Engineer: How does a minibinder grip a site that mixes exposed strand backbone, charged groups and greasy patches? The target is a Desulfurococcaceae metallopeptidase.

Target sequence: MNRKRYFYDNNLEMLLKDVVNTLKDYFPNIKIDNVKVVVCRNCKSKALARIYMLPPVWRFVLGLEPMYVIEVIEKNFSLLTQSEKIKVFIHELLHIPKNFSGGLRPHGKYVNSYLVDKLYKEYVKRKACVT

Starting binder: MFEELIEELEKIAKEYYPDKEVKVFIEEIDEDEIEVYLEVDGDKVFDLIAKKIDGIWLGVGESGLPPENPSPIDIPEELIEELNNAIFAFLLSQ

Computed backbone of the complex, before any changes:
């Protein structure tokens, strides 16, 4: 039986930073050093990714600003194209309140496929202009 | 066990939707994972997963499915913050 393991992936970390920087006007207050990416190997989840928030009491006790961890579920996420991976990161970033105050925004008005597709198209447009 | 939390969350949400029907649901996925969601006039406007990892309750947002239908009902960010705070205050007290 394989045990769940976590590890860092520099390419995914660079990709997340690239998405945030490219879409800076949509994510103007994200403190990127406070948003970590980890890969979960042997996770049983059916999700592609999850975003975890550190609740207020733990931030208070530890003297921390809002903190988030994007957990990528390796078995599911590894099957994605690069465009799909970018959309997943956009989806997870949309859960973060715009003012970076802490907490998670729900699915619906703030986190939906229409907004993900809109931001992905903008990302592609901007990357083409910079090359 | 979550009856008190449901009542508190419904009370909070009712202040923002005084003329609408408000219902809160909590699904226990397992002993360390719950999903909380809020319906307003039958439309889901809020969801949050809380997961306990190494004794600490964390908020969880999930991605993994192709296009989701967006909720048509507006939920103020102030209400989102109040719901988040109430959920984790309750879980911490457990």
């Amino acid at each position: 039986m394989n045990r769940k393991r976590y590890f860092y992936d520099n390419n995914l970390e660079m990709l997340l930073k690239d998405v945030v920087n490219t879409l800076k006007d949509y994510f103007p207050n994200i403190k990127i050093d406070n948003v970590k990416v980890v890969v979960c190997r042997n996770c049983k989840s059916k999700a592609l990714a999850r975003i975890y928030m550190l609740p207020p009491v733990w931030r208070f006790v530890l003297g921390l600003e809002p903190m988030y961890v994007i957990e990528v579920i390796e078995k599911n996420f590894s099957l994605l194209t690069q465009s799909e991976k970018i959309k997943v990161f956009i989806h997870e970033l949309l859960h973060i309140p715009k003012n970076f105050s802490g907490g998670l925004r729900p699915h619906g008005k703030y986190v939906n496929s229409y907004l993900v597709d809109k931001l992905y198209k903008e990302y592609v447009k901007r990357k083409a202009c910079v090359t | 066990m979550f009856e008190e939390l449901i009542e508190e969350l419904e009370k909070i949400a009712k202040e923002y939707y005084p003329d609408k029907e408000v219902k809160v649901f909590i699904e226990e996925i397992d002993e360390d994972e719950i999903e909380v969601y809020l319906e307003v006039d039958g439309d889901k406007v809020f969801d949050l997963i809380a997961k306990k990892i190494d004794g600490i309750w964390l908020g969880v947002g999930e991605s993994g499915l192709p296009p989701e239908n967006p909720s048509p009902i507006d939920i103020p960010e102030e209400l989102i913050e109040e719901l988040n705070n109430a959920i984790f205050a309750f879980l911490l007290s457990q």

Analyst: Every structure and effect on binding here is computed, not measured.

Engineer: Rate L65->Y + D74->K for affinity. In the binder's loop, L65 has no steady partner and D74 forms a salt bridge with target K109.

Analyst: Negative, most likely. No reliable pose emerges, but lysine would plausibly turn the attraction to K109 into repulsion.

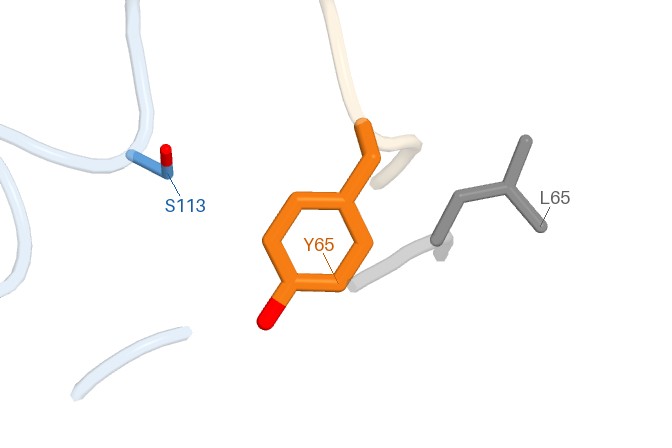
L65->Y overlaid on the earlier pose near target S113, with the old side chain gray, the new orange and the target blue. These views use one predicted model apiece and draw its polar contacts as dashes; the description keeps to bonds found in a majority of the models.

Engineer: What's G61->P + G64->Q likely to do to binding? Binder G61 pairs backbones with target I51, and G64 grazes target L48.

Analyst: Likely diminish it, leaving the pose uncertain. Proline lacks an amide hydrogen and may disrupt strand pairing.

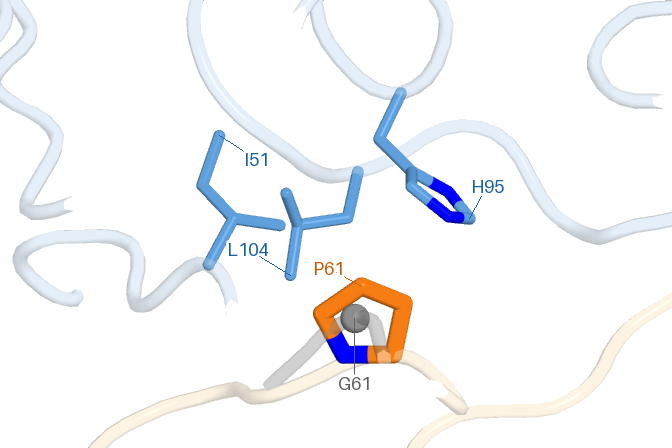
G61->P beside target I51, H95 and L104.

Engineer: Should I prioritize K51->E + S63->N? Binder K51 sits near the target's like-charged K4 and R50. S63 pairs with target L48 and A49, touches H91 and hydrogen-bonds to E92.

Analyst: No particular reason; predicted binding is about level, so the start stays. E51 gains a salt bridge to target R50, while N63 reaches V88 and switches its side-chain bond from E92 to H91. The effects may be small or may cancel.

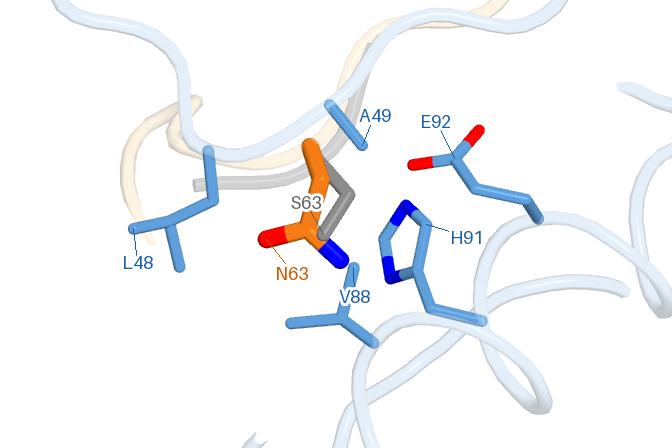
S63->N among target L48, A49, V88, H91 and E92.

Engineer: Is G59->M + L65->V expected to enhance or reduce affinity? Binder G59 pairs backbones with target M53, and L65 lacks a steady contact.

Analyst: Expected to reduce it. The placement is unreliable, though methionine might crowd the paired strands.

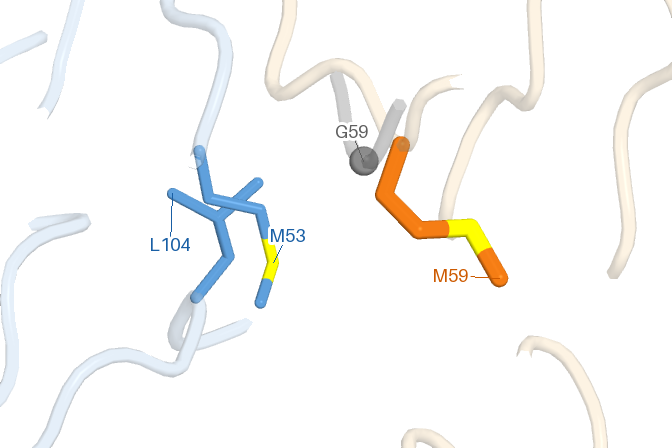
G59->M near target M53 and L104.

Engineer: Rate G61->Y + S63->I, where the binder strand pairs with target I51, L48 and A49.

Analyst: Negative, most likely, with no trustworthy pose. These bulky shapes may fit poorly, and isoleucine cannot replace serine's side-chain bond to target E92.

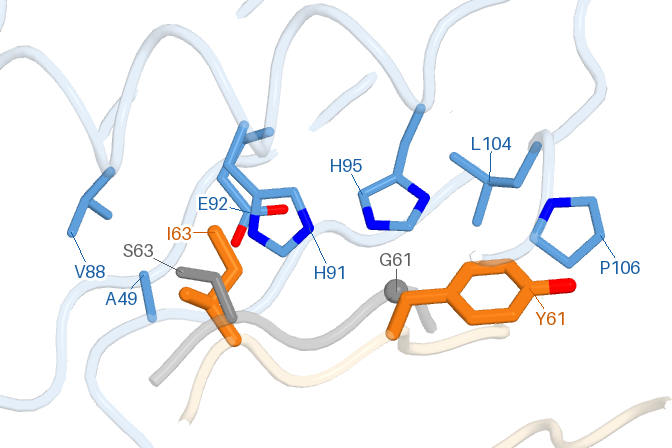
G61->Y + S63->I near target V88, H91, E92, H95 and L104.

Engineer: What's W57->G + V60->M likely to do? On that strand, W57 brushes target P55, and V60 rests against R50 and Y52.

Analyst: Likely weaken binding. The pose is unresolved; losing two good strand formers may loosen the binder's edge.

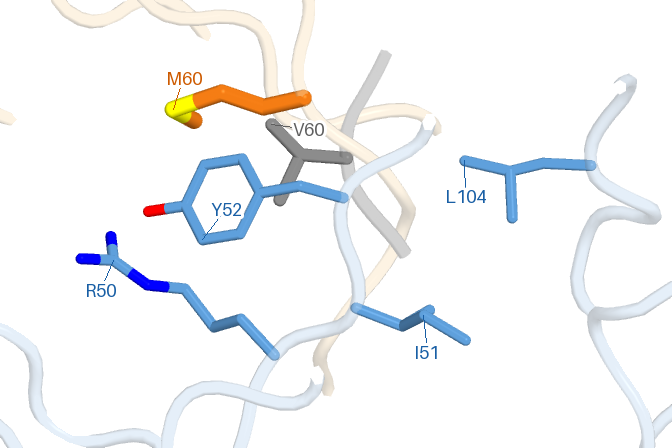
V60->M beside target R50, I51, Y52 and L104.

Engineer: Should I prioritize L58->D + E62->Y? Binder L58 lies against target Y52 and L54, while E62 forms a salt bridge with R50.

Analyst: No, predicted binding falls, and no convincing complex forms. Giving up both hydrophobic contact and charge pairing could explain it.

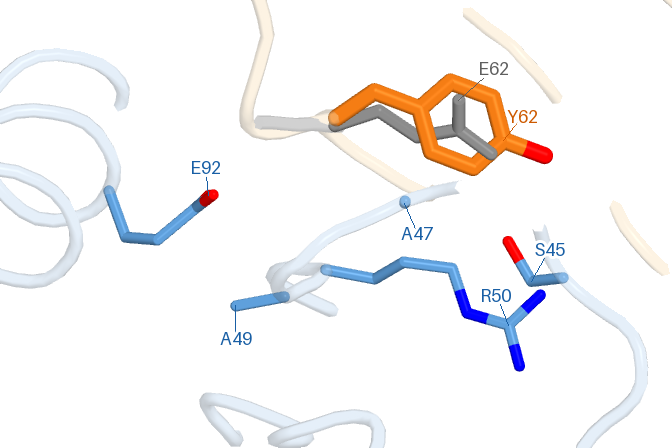
E62->Y near target A47, A49 and R50.

Engineer: Is S63->A + N84->F expected to enhance or reduce affinity? Binder S63 bonds to target E92, and helix residue N84 only skims target M53, G103 and L104.

Analyst: Expected to enhance it greatly, making this the best design so far. A63 keeps the strand pairing and nestles against target H91 and E92. F84 covers target M53, P55, P56 and G103, while binder F88 leaves M53. Burying that hydrophobic patch plausibly helps, but neither change is isolated.

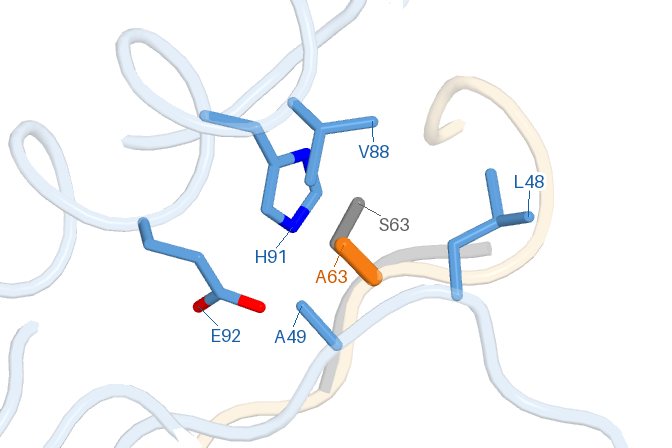
S63->A among target L48, A49, V88, H91 and E92.

Engineer: With both carried forward, rate F46->Q + L48->D. These binder strand residues touch target P106 and L104, respectively.

Analyst: Strongly negative, most likely. No dependable pose remains; polar groups probably suit that greasy stretch of loop poorly.

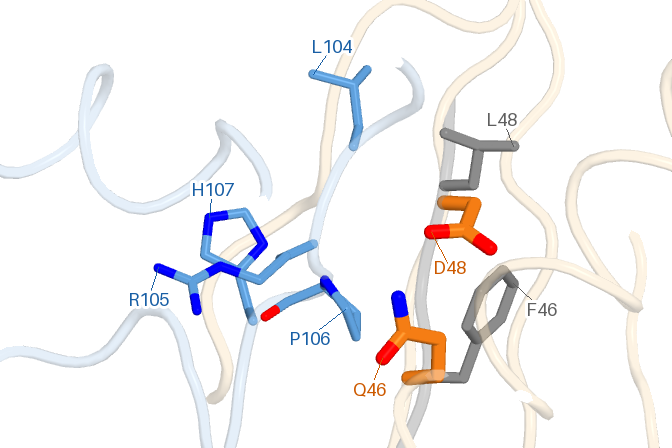
F46->Q + L48->D overlaid on the earlier pose beside target L104, R105, P106 and H107.

Engineer: What's G61->Q + G64->F likely to do? Binder G61 offers only backbone pairing with target I51, and G64 hardly reaches target L48.

Analyst: Likely enhance binding greatly, so this becomes the best design so far. Q61 keeps the pairing, lies against target H95 and L104, and hydrogen-bonds to H107. F64 meets target K46 and A47. Binder L65 also gains target E84 and V88, and binder P67 gains V116. Together, the changes may fill empty space and settle the loop.

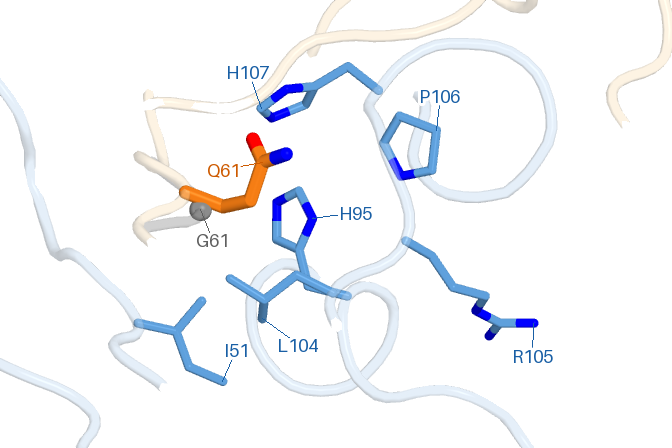
G61->Q among target I51, H95, L104 and H107.

Engineer: Building on that, should I prioritize I56->G + Q61->K? Binder I56 touches target W58, and Q61 has that H107 bond.

Analyst: No, predicted binding falls sharply. G56 loses W58, and K61 retains its packing but not the H107 bond. Either loss could matter, as could partly burying a charge.

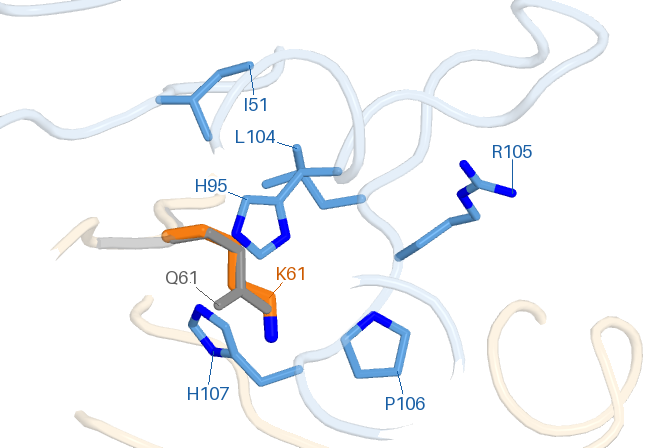
Q61->K among target I51, H95, L104 and H107.

Engineer: Is I56->V + E62->D expected to enhance or reduce affinity? These shorten the binder side chains meeting target W58 and R50.

Analyst: Expected to do neither, so the candidate isn't adopted. V56 still reaches W58, and D62 keeps the salt bridge, suggesting some freedom in length.

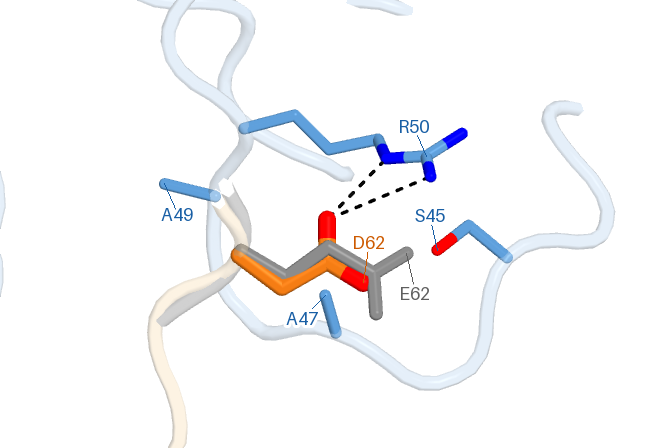
E62->D beside target S45, A47, A49 and R50.

Engineer: Rate L58->Y + A63->N. Binder L58 contacts target Y52 and L54, and A63 sits against H91 and E92.

Analyst: Strongly negative, most likely. Y58 trades target L54 for P55. N63 adds hydrogen bonds, yet binder E33 loses its salt bridge to target R50, and binder E62 its backbone bond to H91. Asparagine looked tolerable earlier, but against serine; alanine may fit better, or tyrosine may be responsible.

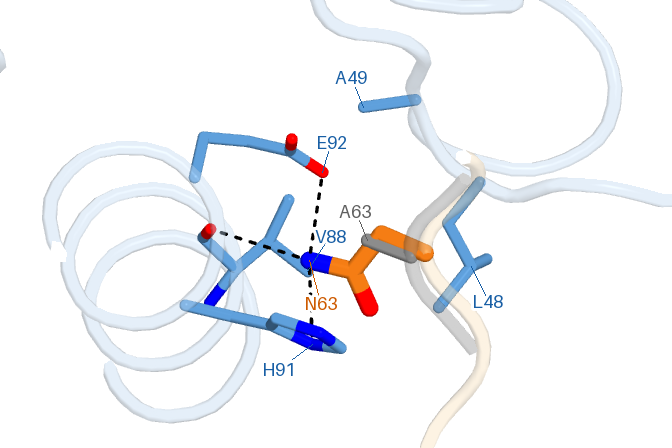
A63->N among target L48, A49, V88, H91 and E92.

Engineer: What's F64->L + F88->Y likely to do? Binder F64 covers target K46 and A47, and helix residue F88 touches target P55.

Analyst: Likely diminish binding. L64 keeps only A47. Y88 still meets P55, but binder L58 and L92 lose target L54 and V57. Thinner packing is a plausible cause.

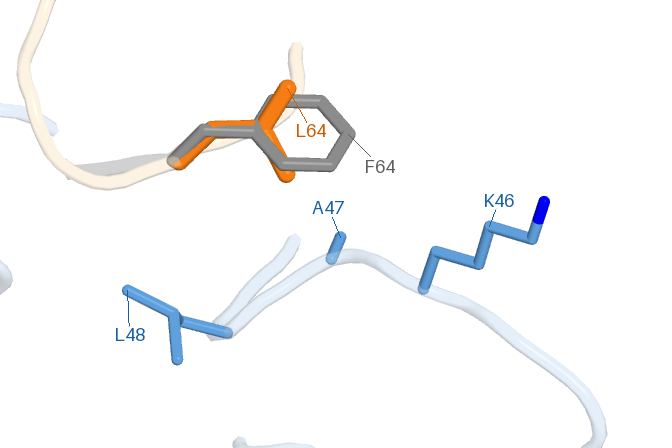
F64->L beside target K46, A47 and L48.

Engineer: Should I prioritize F64->G + F84->N? Binder F64 rests on target K46 and A47, and F84 now on M53 and G103.

Analyst: No, modelled binding drops steeply. G64 merely grazes target L48, N84 keeps only M53, and the binder loop loses target V88, N112 and V116. Since Q61 and A63 remain, at least one phenylalanine appears important.

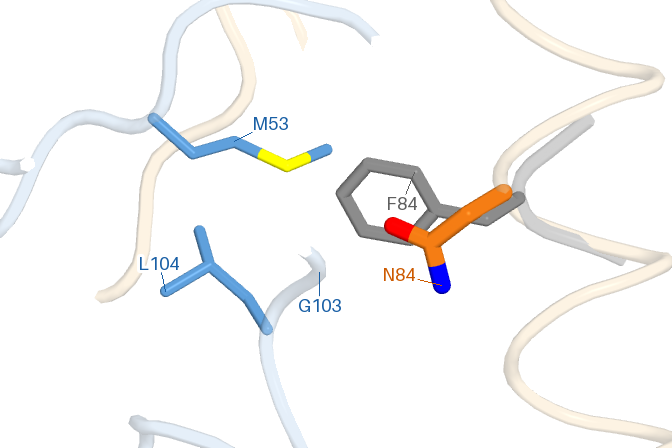
F84->N near target M53, G103 and L104.

Engineer: Is E62->V + F64->W expected to enhance or reduce affinity? Binder E62 pairs its charge with target R50, beside F64 on K46 and A47.

Analyst: Expected to reduce it. R50 loses its salt bridges to binder positions 62 and 33, and W64 shifts to target H107. Either the unpaired charge or the displaced ring could be responsible.

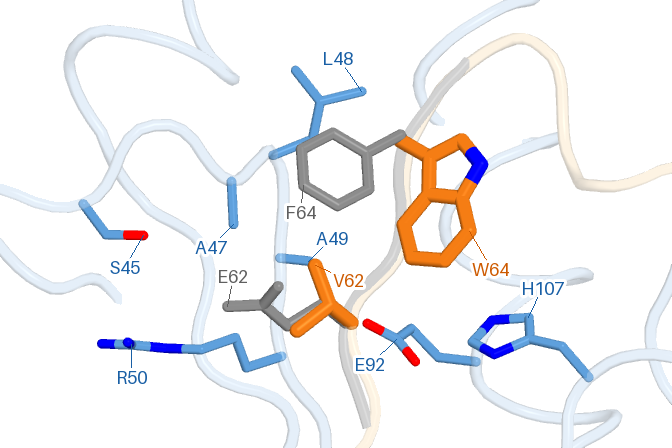
E62->V + F64->W near target A47, R50 and H107.

Engineer: Rate L58->V + A63->L. Binder L58 spans target Y52 and L54, while A63 abuts H91 and E92.

Analyst: Strongly negative, most likely. V58 loses L54, and L63 leaves E92 for target L48 and V88. Binder E33, E62 and L65 also lose contacts, suggesting that leucine pries at the interface, though valine may contribute.

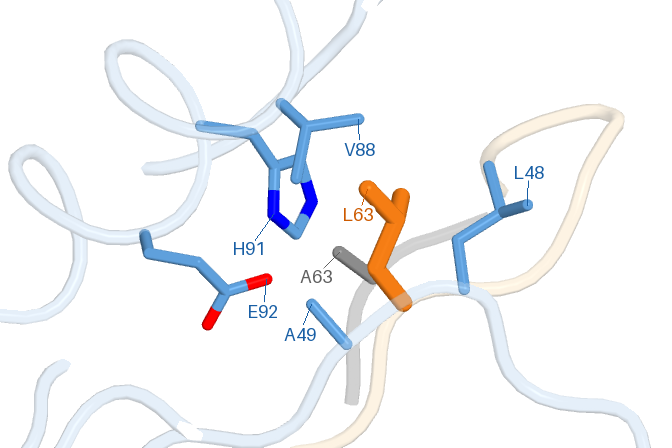
A63->L among target L48, A49, V88, H91 and E92.

Engineer: Which candidate is best overall?

Analyst: The one carrying G61->Q + S63->A + G64->F + N84->F, predicted to bind far better than the start, with a confidently modelled interface.

Its sequence: MFEELIEELEKIAKEYYPDKEVKVFIEEIDEDEIEVYLEVDGDKVFDLIAKKIDGIWLGVQEAFLPPENPSPIDIPEELIEELFNAIFAFLLSQ

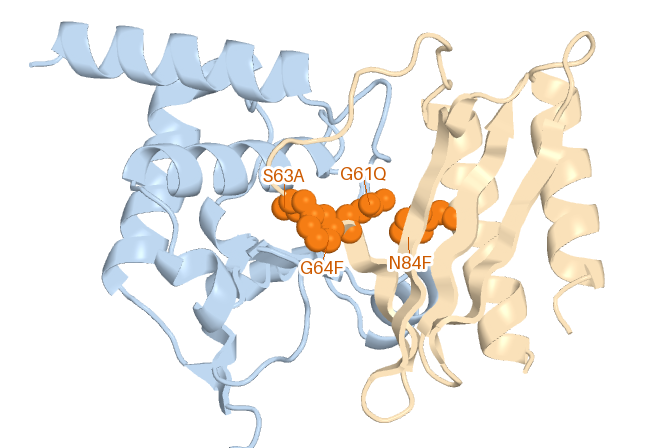
The final complex, with the target pale blue, the binder pale orange and side chains differing from the start as orange spheres.

Engineer: What does this target want from a binder?

Analyst: The predictions favor a strand paired to the target's backbone through binder positions 59, 61 and 63. Along it, they favor glutamine at 61 to reach target H107, either acid at 62 for R50, and compact alanine at 63 against H91 and E92. Hydrophobic packing surrounds this: phenylalanines at binder 64 and 84, leucine at 58, isoleucine or valine at 56, and binder F46 and L48 against the target's loop.

Because the changes come in pairs, individual preferences remain inferences. The predictions discourage proline, tyrosine or lysine at 61, bulky branched residues at 63, methionine at 59 or 60, removing the acids at 62 or 74, and making the hydrophobic contacts polar.